Client: The surface this nanobody covers is a patch of helices and neighbouring loops on a STAS domain-containing protein from Gammaproteobacteria.

The target sequence is: MSGARIVKRQQDELRVEGDLVFETVGPLLSEGVSLFGGGSRITIDLAGVGAIDSAGVALLLEWLSRARERGCSIAFRDVPDALWRIARLSNLDSLLPVAD

The starting nanobody is: QVQLQESGGGLVEAGGSLRLSCLGSGLASSFLPVGWFRQAPGKEREFVASILLSVGYTNYADSVKGRFTISRDNAKNTVYLQMSSLKPEDTAVYYCAGLRRTGRNVWGQGTQVTVSS

Folding the sequences together gives this model.
Amino acid sequence: MSGARIVKRQQDELRVEGDLVFETVGPLLSEGVSLFGGGSRITIDLAGVGAIDSAGVALLLEWLSRARERGCSIAFRDVPDALWRIARLSNLDSLLPVAD
Amino acid sequence: QVQLQESGGGLVEAGGSLRLSCLGSGLASSFLPVGWFRQAPGKEREFVASILLSVGYTNYADSVKGRFTISRDNAKNTVYLQMSSLKPEDTAVYYCAGLRRTGRNVWGQGTQVTVSS
């Protein structure tokens, strides 16, 4: 676990902790998708995220794609400033549906 | 099933330049990001650079910022690492790696870069 994990806080709320980088995101991809149920709405809290690189961005985009395939709505909370900068530079305005 | 193959390594004098290539069939459709890593003898493998293939977003290790540039040519299914101002401490086997949509990392076999003083 080189610094990344998913913590289930409530039925409809997950928290991500640790660095979202090339070495850490692979296992989180399928683990997160396993929690996406049809008809559900899930908030993903990013307040615990540390460093993030292009693999971390790819994780979040893939989660959005996989949730959509399963009829699951996901939204992100407490998005780190680094992610906002990546989204703006990449013209990915819909990258991060935001909760609250 | 999809494999990554590095090329372009070799011996170069300090201050010189080298361009590495990472080739993968269907690279942009098979991988989310692609990255370069390196490993010197007796040391742990370390991150060098990565690129998110869909949008071209790049990241670099502090030790190579300003000297190395990662880029892509999706039509050629290739990711490049342009290395400039090479130092002896850049000597290592350089690996290309890609993250599949399944969450699995795929690694190439590596290409040796040796920087002489």

Consultant: Every structure and binding effect here is a model prediction, not an experimental finding. Numbering is sequential along each chain, without an antibody scheme. Swaps are always in the nanobody, and each step is compared with the working design, the best so far.

Client: L99 in CDR3 only grazes target F22, V25 and G26. Does L99F favour binding?

Consultant: It is predicted to disfavour binding strongly. The model cannot place the nanobody with confidence, perhaps because the ring lacks room in these surroundings.

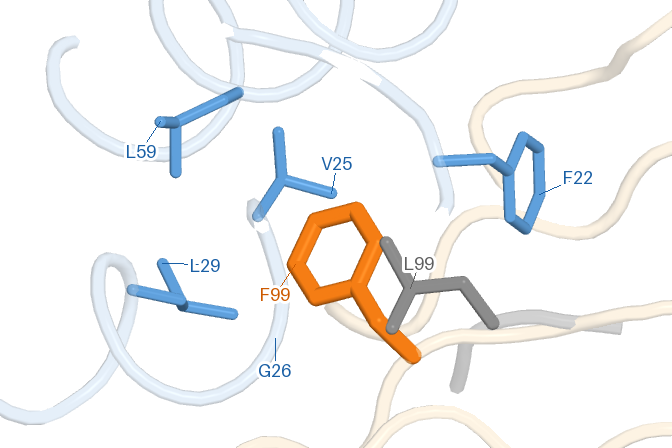
L99F near target F22, V25 and G26, with the old side chain gray, the new one orange and target residues blue. The close-ups each come from a single predicted structure, whose polar contacts are dashed; the text follows the consensus of the predictions, so the two can differ.

Client: Take L99F with V34M in CDR1 and N59T in CDR2. V34 brushes target F22, while N59 rests on target D53 and hydrogen-bonds to the S54 backbone. Tighter or looser?

Consultant: The modelled complex is far looser, with no reliable arrangement. L99F could account for that by itself, so we learn little about its companions.

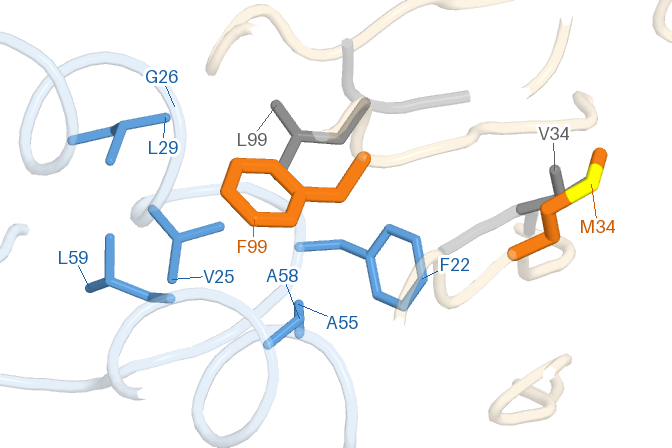
L99F and V34M near target F22, V25 and L29.

Client: How do you rate L99F with P33A and A97I? P33 in CDR1 lies against target F22 and A55, and A97 in CDR3 against F22.

Consultant: Positive for affinity, most likely, and this becomes the working design. F99 settles among target F22, V25, L29, A55, A58 and L59, a hydrophobic patch suited to a ring. A33 meets target F22 and S54, and I97 stays on F22. Nanobody S50 and N105 also gain contact with F22. Since L99F alone fares badly, I infer that one or both partners help accommodate it.

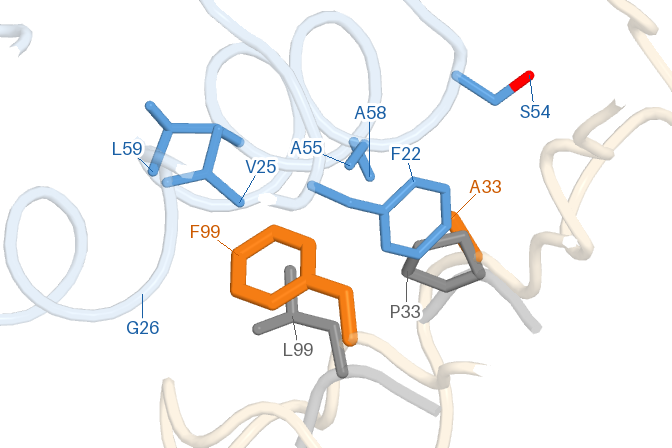
L99F and P33A near target F22, S54, A55 and A58.

Client: V55 in CDR2 touches target S90 and L92. Does V55Y favour binding?

Consultant: The prediction is that it disfavours binding, so V55 stays. The tyrosine gives up target S90 and reaches L61, L92 and L95. Leucines are reasonable partners for a ring, so the contacts don't explain the loss.

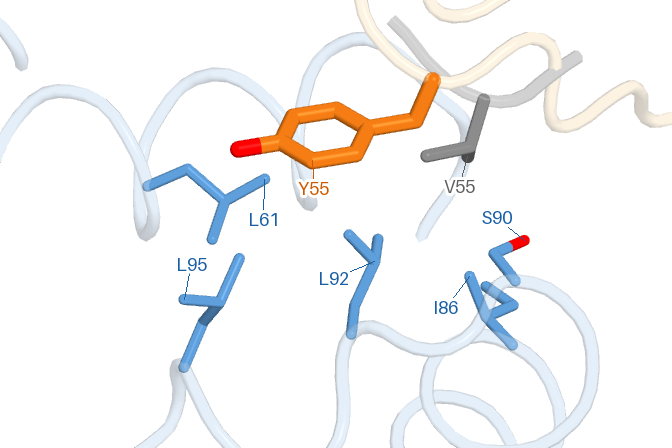
V55Y near target L61, S90, L92 and L95.

Client: What do S50P, V55S and R100G do to the complex? S50 in CDR2 touches target F22 and hydrogen-bonds to S54, V55 meets S90 and L92, and R100 in CDR3 skims L29.

Consultant: They loosen it greatly in the model, leaving no dependable placement. Proline removes a hydroxyl and constrains the backbone, serine gives up hydrophobic surface, and glycine adds flexibility. Any could contribute.

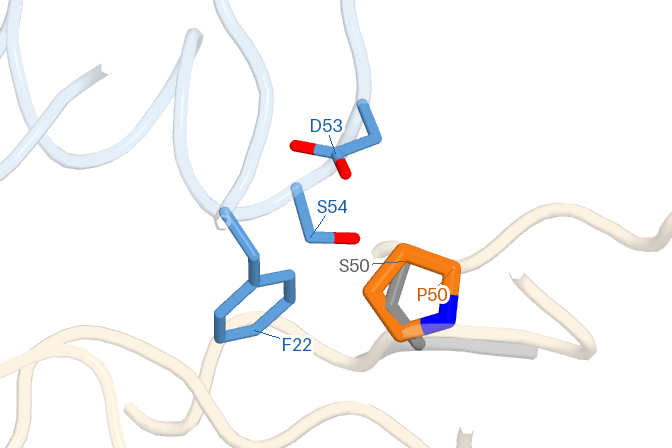
S50P, laid onto the earlier design's pose, near target F22, D53 and S54.

Client: L32 in CDR1 leans on target A58 and E62. Your rating for L32G?

Consultant: Strongly negative for predicted affinity, and the binding mode becomes uncertain. This single swap suggests that the leucine matters, either by covering that helix or by keeping CDR1 in shape.

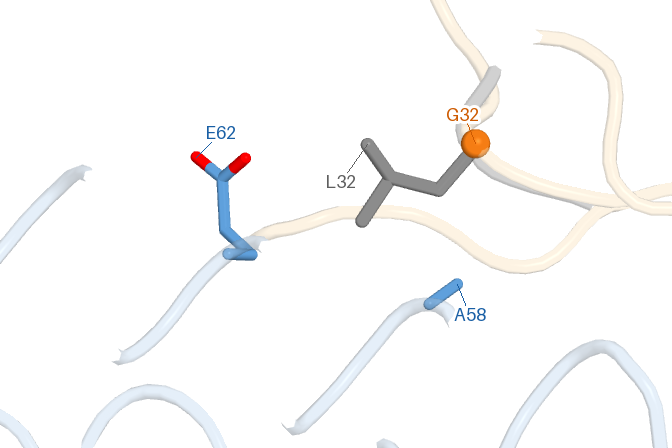
L32G, laid onto the earlier design's pose, near target A58 and E62.

Client: G103 in CDR3 sits lightly against target G26, P27 and L29. Is G103H favourable?

Consultant: It is expected to disfavour binding. The histidine finds no lasting contact with the target. Glycine may allow a turn or close approach that a bulkier residue hinders.

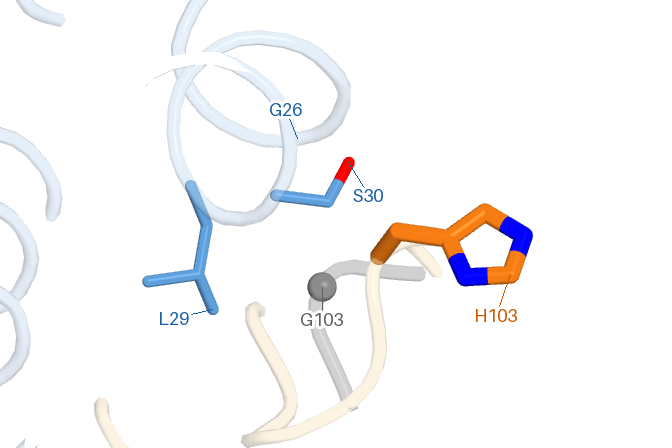
G103H near target G26, L29 and S30.

Client: Do L32F and F99Y tighten the complex? L32 covers target A58 and E62, and F99 fills the hydrophobic patch beside F22.

Consultant: They are predicted to loosen it sharply, and no convincing complex emerges. Tyrosine may push a hydroxyl among nonpolar groups, or F32 may crowd the helix. This step cannot separate the two.

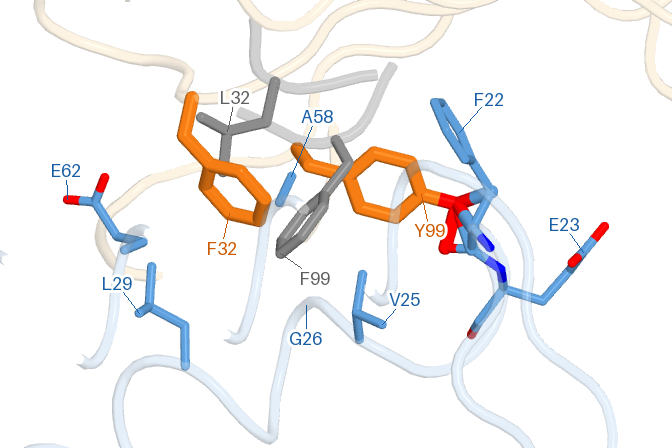
F99Y and L32F near target F22, V25, A58 and E62.

Client: Rate V34M and N59T on the present design. V34 is just within reach of target F22, and N59 touches D53 and hydrogen-bonds to S54.

Consultant: Positive for affinity, most likely, and both enter the working design. M34 still only grazes target F22, while T59 keeps D53 but loses the bonds to S54. The contacts don't explain the gain, though better support within the nanobody is possible. This pair's earlier poor showing probably reflects the L99F that came with it.

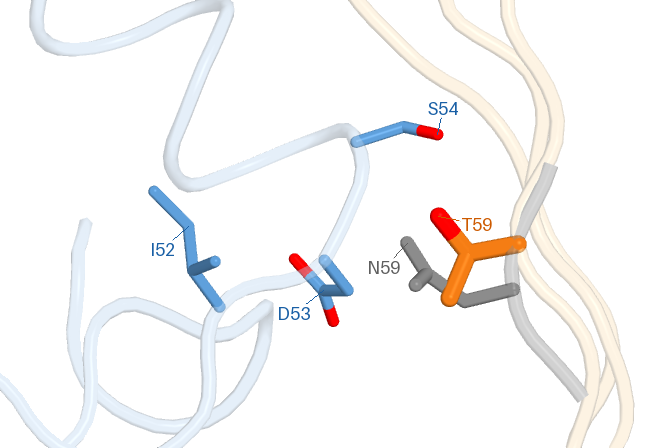
N59T near target I52, D53 and S54.

Client: Do S50Q, I97L and G103S favour binding? S50 hydrogen-bonds to both side chain and backbone of target S54. It touches F22, as does I97, and G103 skirts G26, P27 and L29.

Consultant: They heavily disfavour it in the prediction, which offers no trustworthy fit. Glutamine may be too long for serine's close hydrogen bonds, though altered branching at 97 or losing the glycine could also hurt.

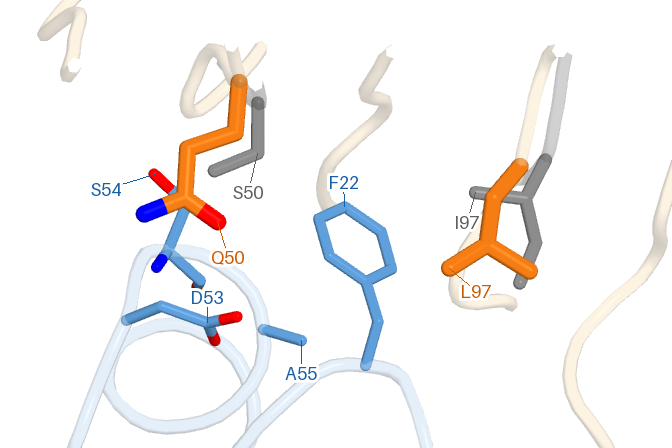
S50Q and I97L near target F22, S54 and A55.

Client: Tighter or looser with G35R, F99V and R101Y? G35 brushes target F22, F99 occupies the hydrophobic patch, and the backbone of R101 in CDR3 hydrogen-bonds to target R66.

Consultant: Much looser, by the model, which cannot settle on a placement. Valine would leave the patch underfilled, and arginine at 35 brings bulk and charge near target F22. Both are plausible causes, but neither is isolated from R101Y.

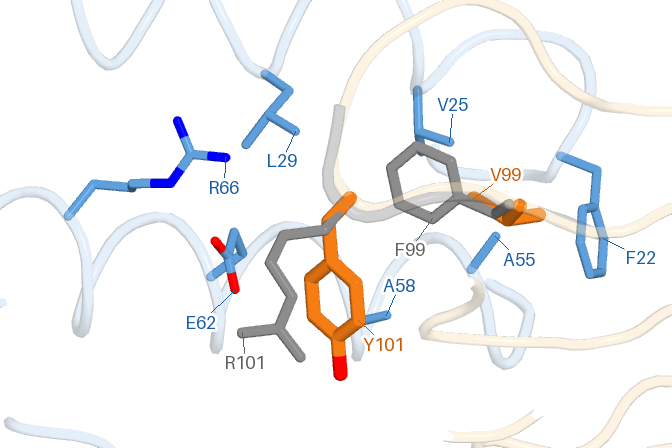
F99V and R101Y, laid onto the earlier design's pose, near target F22, A58, E62 and R66.

Client: How does V55Y rate alongside Y57F, also in CDR2? V55 touches target L92, while Y57 meets target V57 and I86 and bonds through its backbone to S54.

Consultant: Probably positive for affinity, and the pair is carried forward. Y55 again reaches target L61, L92 and L95. F57 keeps the backbone bond and lies against target S54, V57, L83, I86 and L92. Dropping the hydroxyl may let both rings fit this greasy surface. V55Y alone was unfavourable, but positions 34 and 59 have also changed since, so Y57F cannot take sole credit.

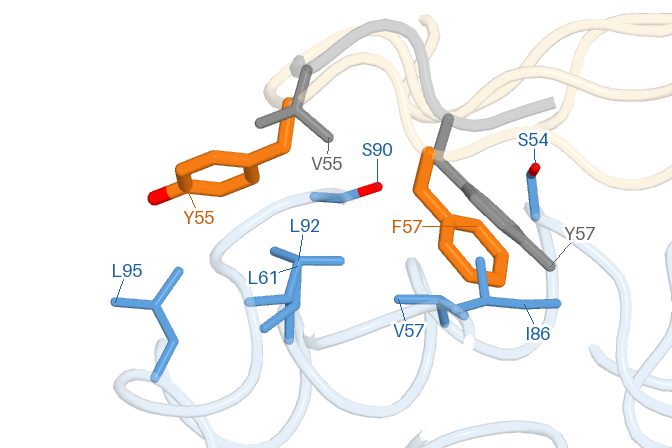
Y57F and V55Y near target V57, L61, I86, L92 and L95.

Client: S50 and the backbone of I51 both hydrogen-bond to target S54. Do S50A and I51Y favour binding?

Consultant: They are computed to disfavour it severely, with no credible docking. Alanine cannot make serine's side-chain bonds, and a tyrosine at 51 may distort the strand that faces target S54.

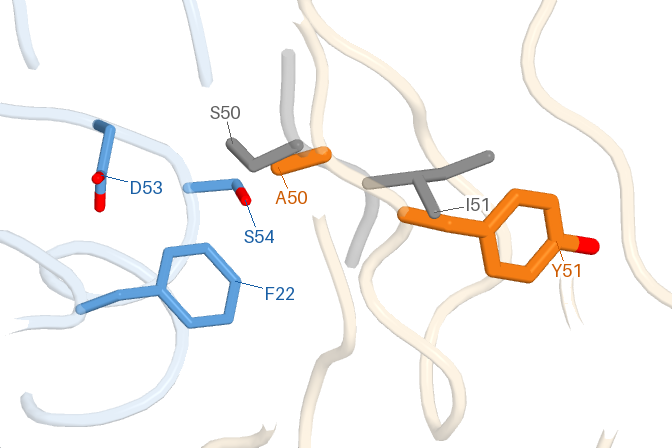
S50A and I51Y near target F22, D53 and S54.

Client: S30 in the nanobody's CDR1 has no consistent contact with the target. Does S30D tighten or loosen the complex?

Consultant: It tightens the modelled complex and joins the working design. D30 makes no steady contact either, but nanobody R101 gains a salt bridge to target E69. The effect seems indirect, perhaps through loop shape or overall charge.

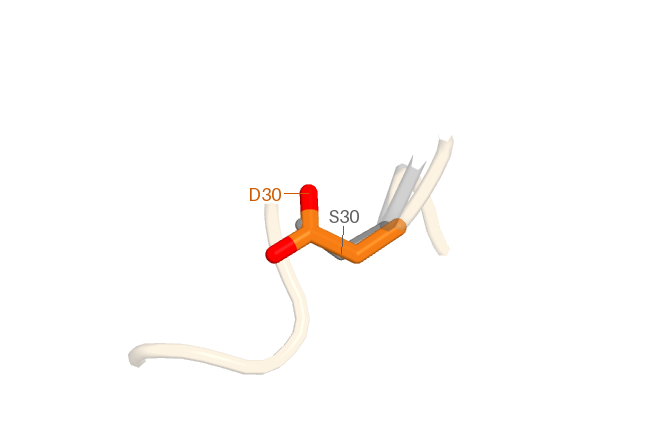
S30D, with no target residue close enough to be drawn.

Client: Rate S50G, F57V and T59K. S50 touches target F22 and bonds to S54, F57 covers target S54, V57, I86 and L92, and T59 rests on D53.

Consultant: Very negative for affinity, most likely. G50 keeps only a backbone bond to target S54, and the valine at 57 reaches just S90 and L92. K59 bonds to the target's I52 backbone and touches D53 and I86, but nanobody A33 and I51 lose their hold on S54. The new contacts apparently cannot replace the hydroxyl and the ring.

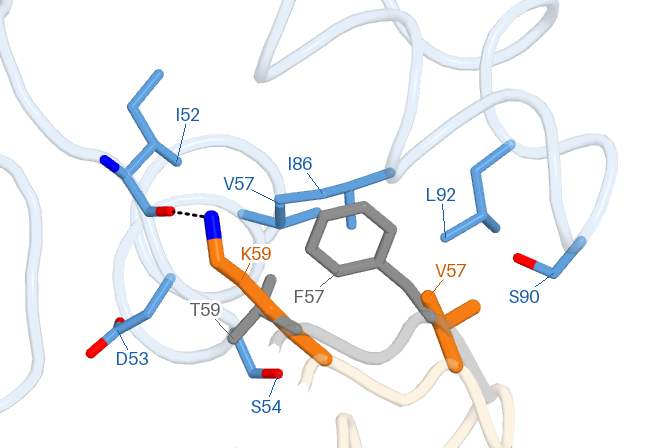
F57V and T59K near target I52, D53, I86 and L92.

Client: Are I51V, R101K and T102S favourable? I51 has its backbone bond to target S54, R101 forms salt bridges with E62 and E69 and a backbone bond to R66, and T102 grazes L29.

Consultant: Predicted binding is about the same, so the working design stands. Both backbone bonds survive, and S102 still grazes target L29. K101 touches target E62 but loses the salt bridges. They may be worth little, or their loss may be offset because the like charge close to target R66 also goes. That cautions against crediting the E69 bridge for the S30D gain.

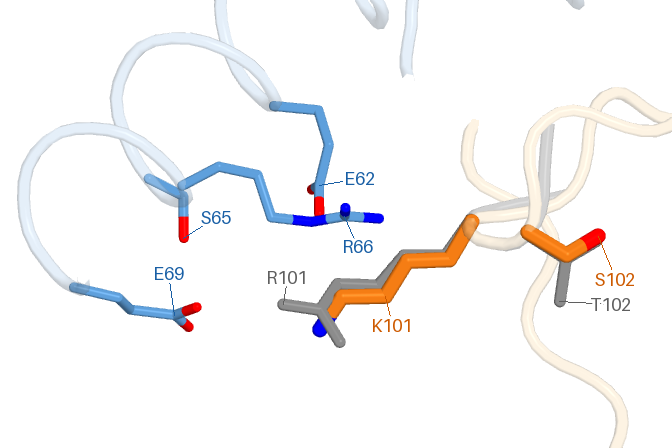
R101K and T102S near target E62, R66 and E69.

Client: What happens to the complex with L32Q, F99L and R101G? L32 contacts target A58 and E62, F99 contacts F22, V25, A55 and A58, and R101 pairs with the glutamates.

Consultant: The model loosens it drastically and finds no firm orientation. Position 32 turns polar, 99 loses its ring and 101 its side chain, so the likely cause is thinner packing, perhaps at several points.

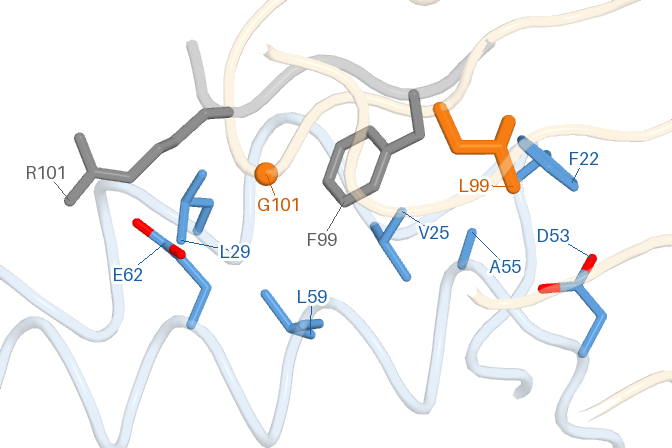
F99L and R101G, laid onto the earlier design's pose, near target F22, V25, A55 and E62.

Client: Rate I97A, F99L and T102S. I97 and F99 both press against target F22, with F99 extending to V25, A55 and A58, while T102 brushes L29.

Consultant: Markedly negative for expected affinity. A97 still touches target F22, but L99 no longer reaches A58, S102 drifts off L29, and R101 loses its bridge to E69. T102S was tolerated in other company, so I suspect the smaller side chains at 97 and 99.

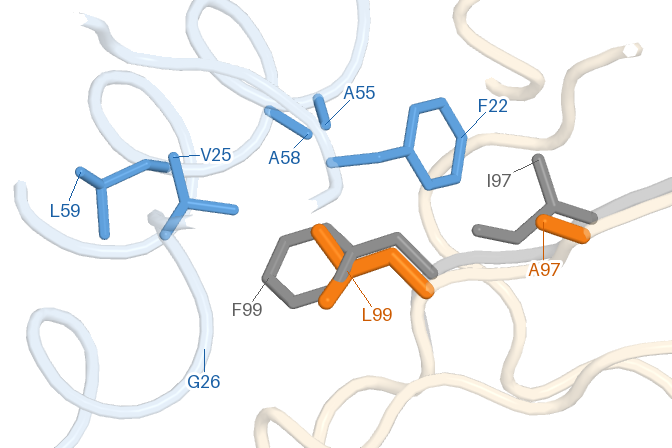
F99L and I97A near target F22, V25, A55 and A58.

Client: Y55 spans target L61, L92 and L95, and I97 sits against F22. Do Y55V and I97A favour binding?

Consultant: They strongly disfavour it in the prediction. V55 retains only target L92, and A97 still meets F22, with less surface to offer. F99 picks up target L59, apparently too little to compensate. Either reversal, or both, could be responsible.

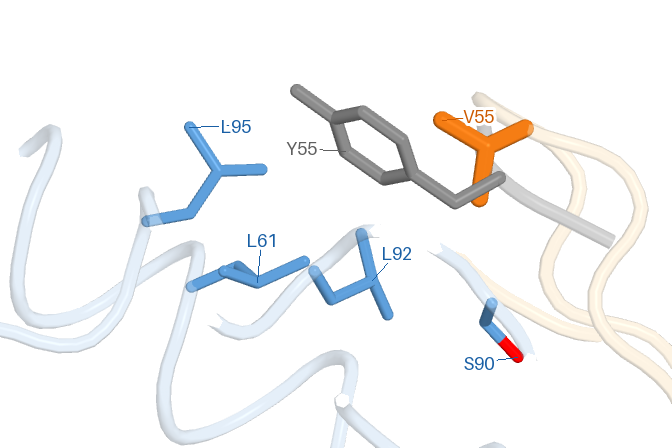
Y55V near target L61, L92 and L95.

Client: Which design comes out best overall?

Consultant: The one carrying S30D, P33A, V34M, V55Y, Y57F, N59T, A97I and L99F. It is predicted to bind far better than the start, with a confidently modelled interface.

Its sequence is: QVQLQESGGGLVEAGGSLRLSCLGSGLASDFLAMGWFRQAPGKEREFVASILLSYGFTTYADSVKGRFTISRDNAKNTVYLQMSSLKPEDTAVYYCIGFRRTGRNVWGQGTQVTVSS

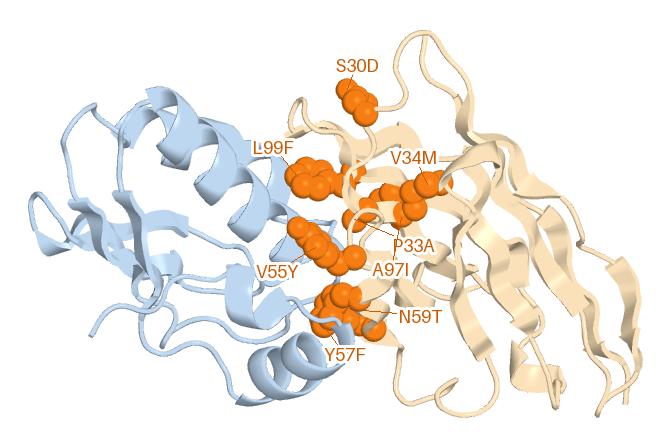
The whole final complex, with the target pale blue, the nanobody pale orange and the side chains that differ from the start as orange spheres.

Client: What does this target want from a binder?

Consultant: The predictions favour hydrophobic packing on either side of a hydrogen-bonded centre. Around target F22, V25, A55 and A58, they prefer phenylalanine at nanobody position 99, accompanied by a small A33 and a branched I97. Framework F37 also covers target F22, and nanobody L32 lies across target A58 and E62. On the other side, Y55 and F57 together suit target V57, L61, I86, L92 and L95.

At the centre, target S54 bonds with nanobody S50 and the CDR2 backbone. Every variant replacing that serine fares much worse in the model, though each carries other swaps. The salt bridges from nanobody R101 look more negotiable. D30 and the M34 and T59 pair are favoured without a clear explanation from contacts.

The predictions argue against glycine at 32, histidine at 103, and combinations that shrink the hydrophobic side chains at 55, 57, 97 or 99. They also warn against judging a ring apart from its neighbours, since L99F and V55Y each lower predicted binding alone, yet both belong to the best design.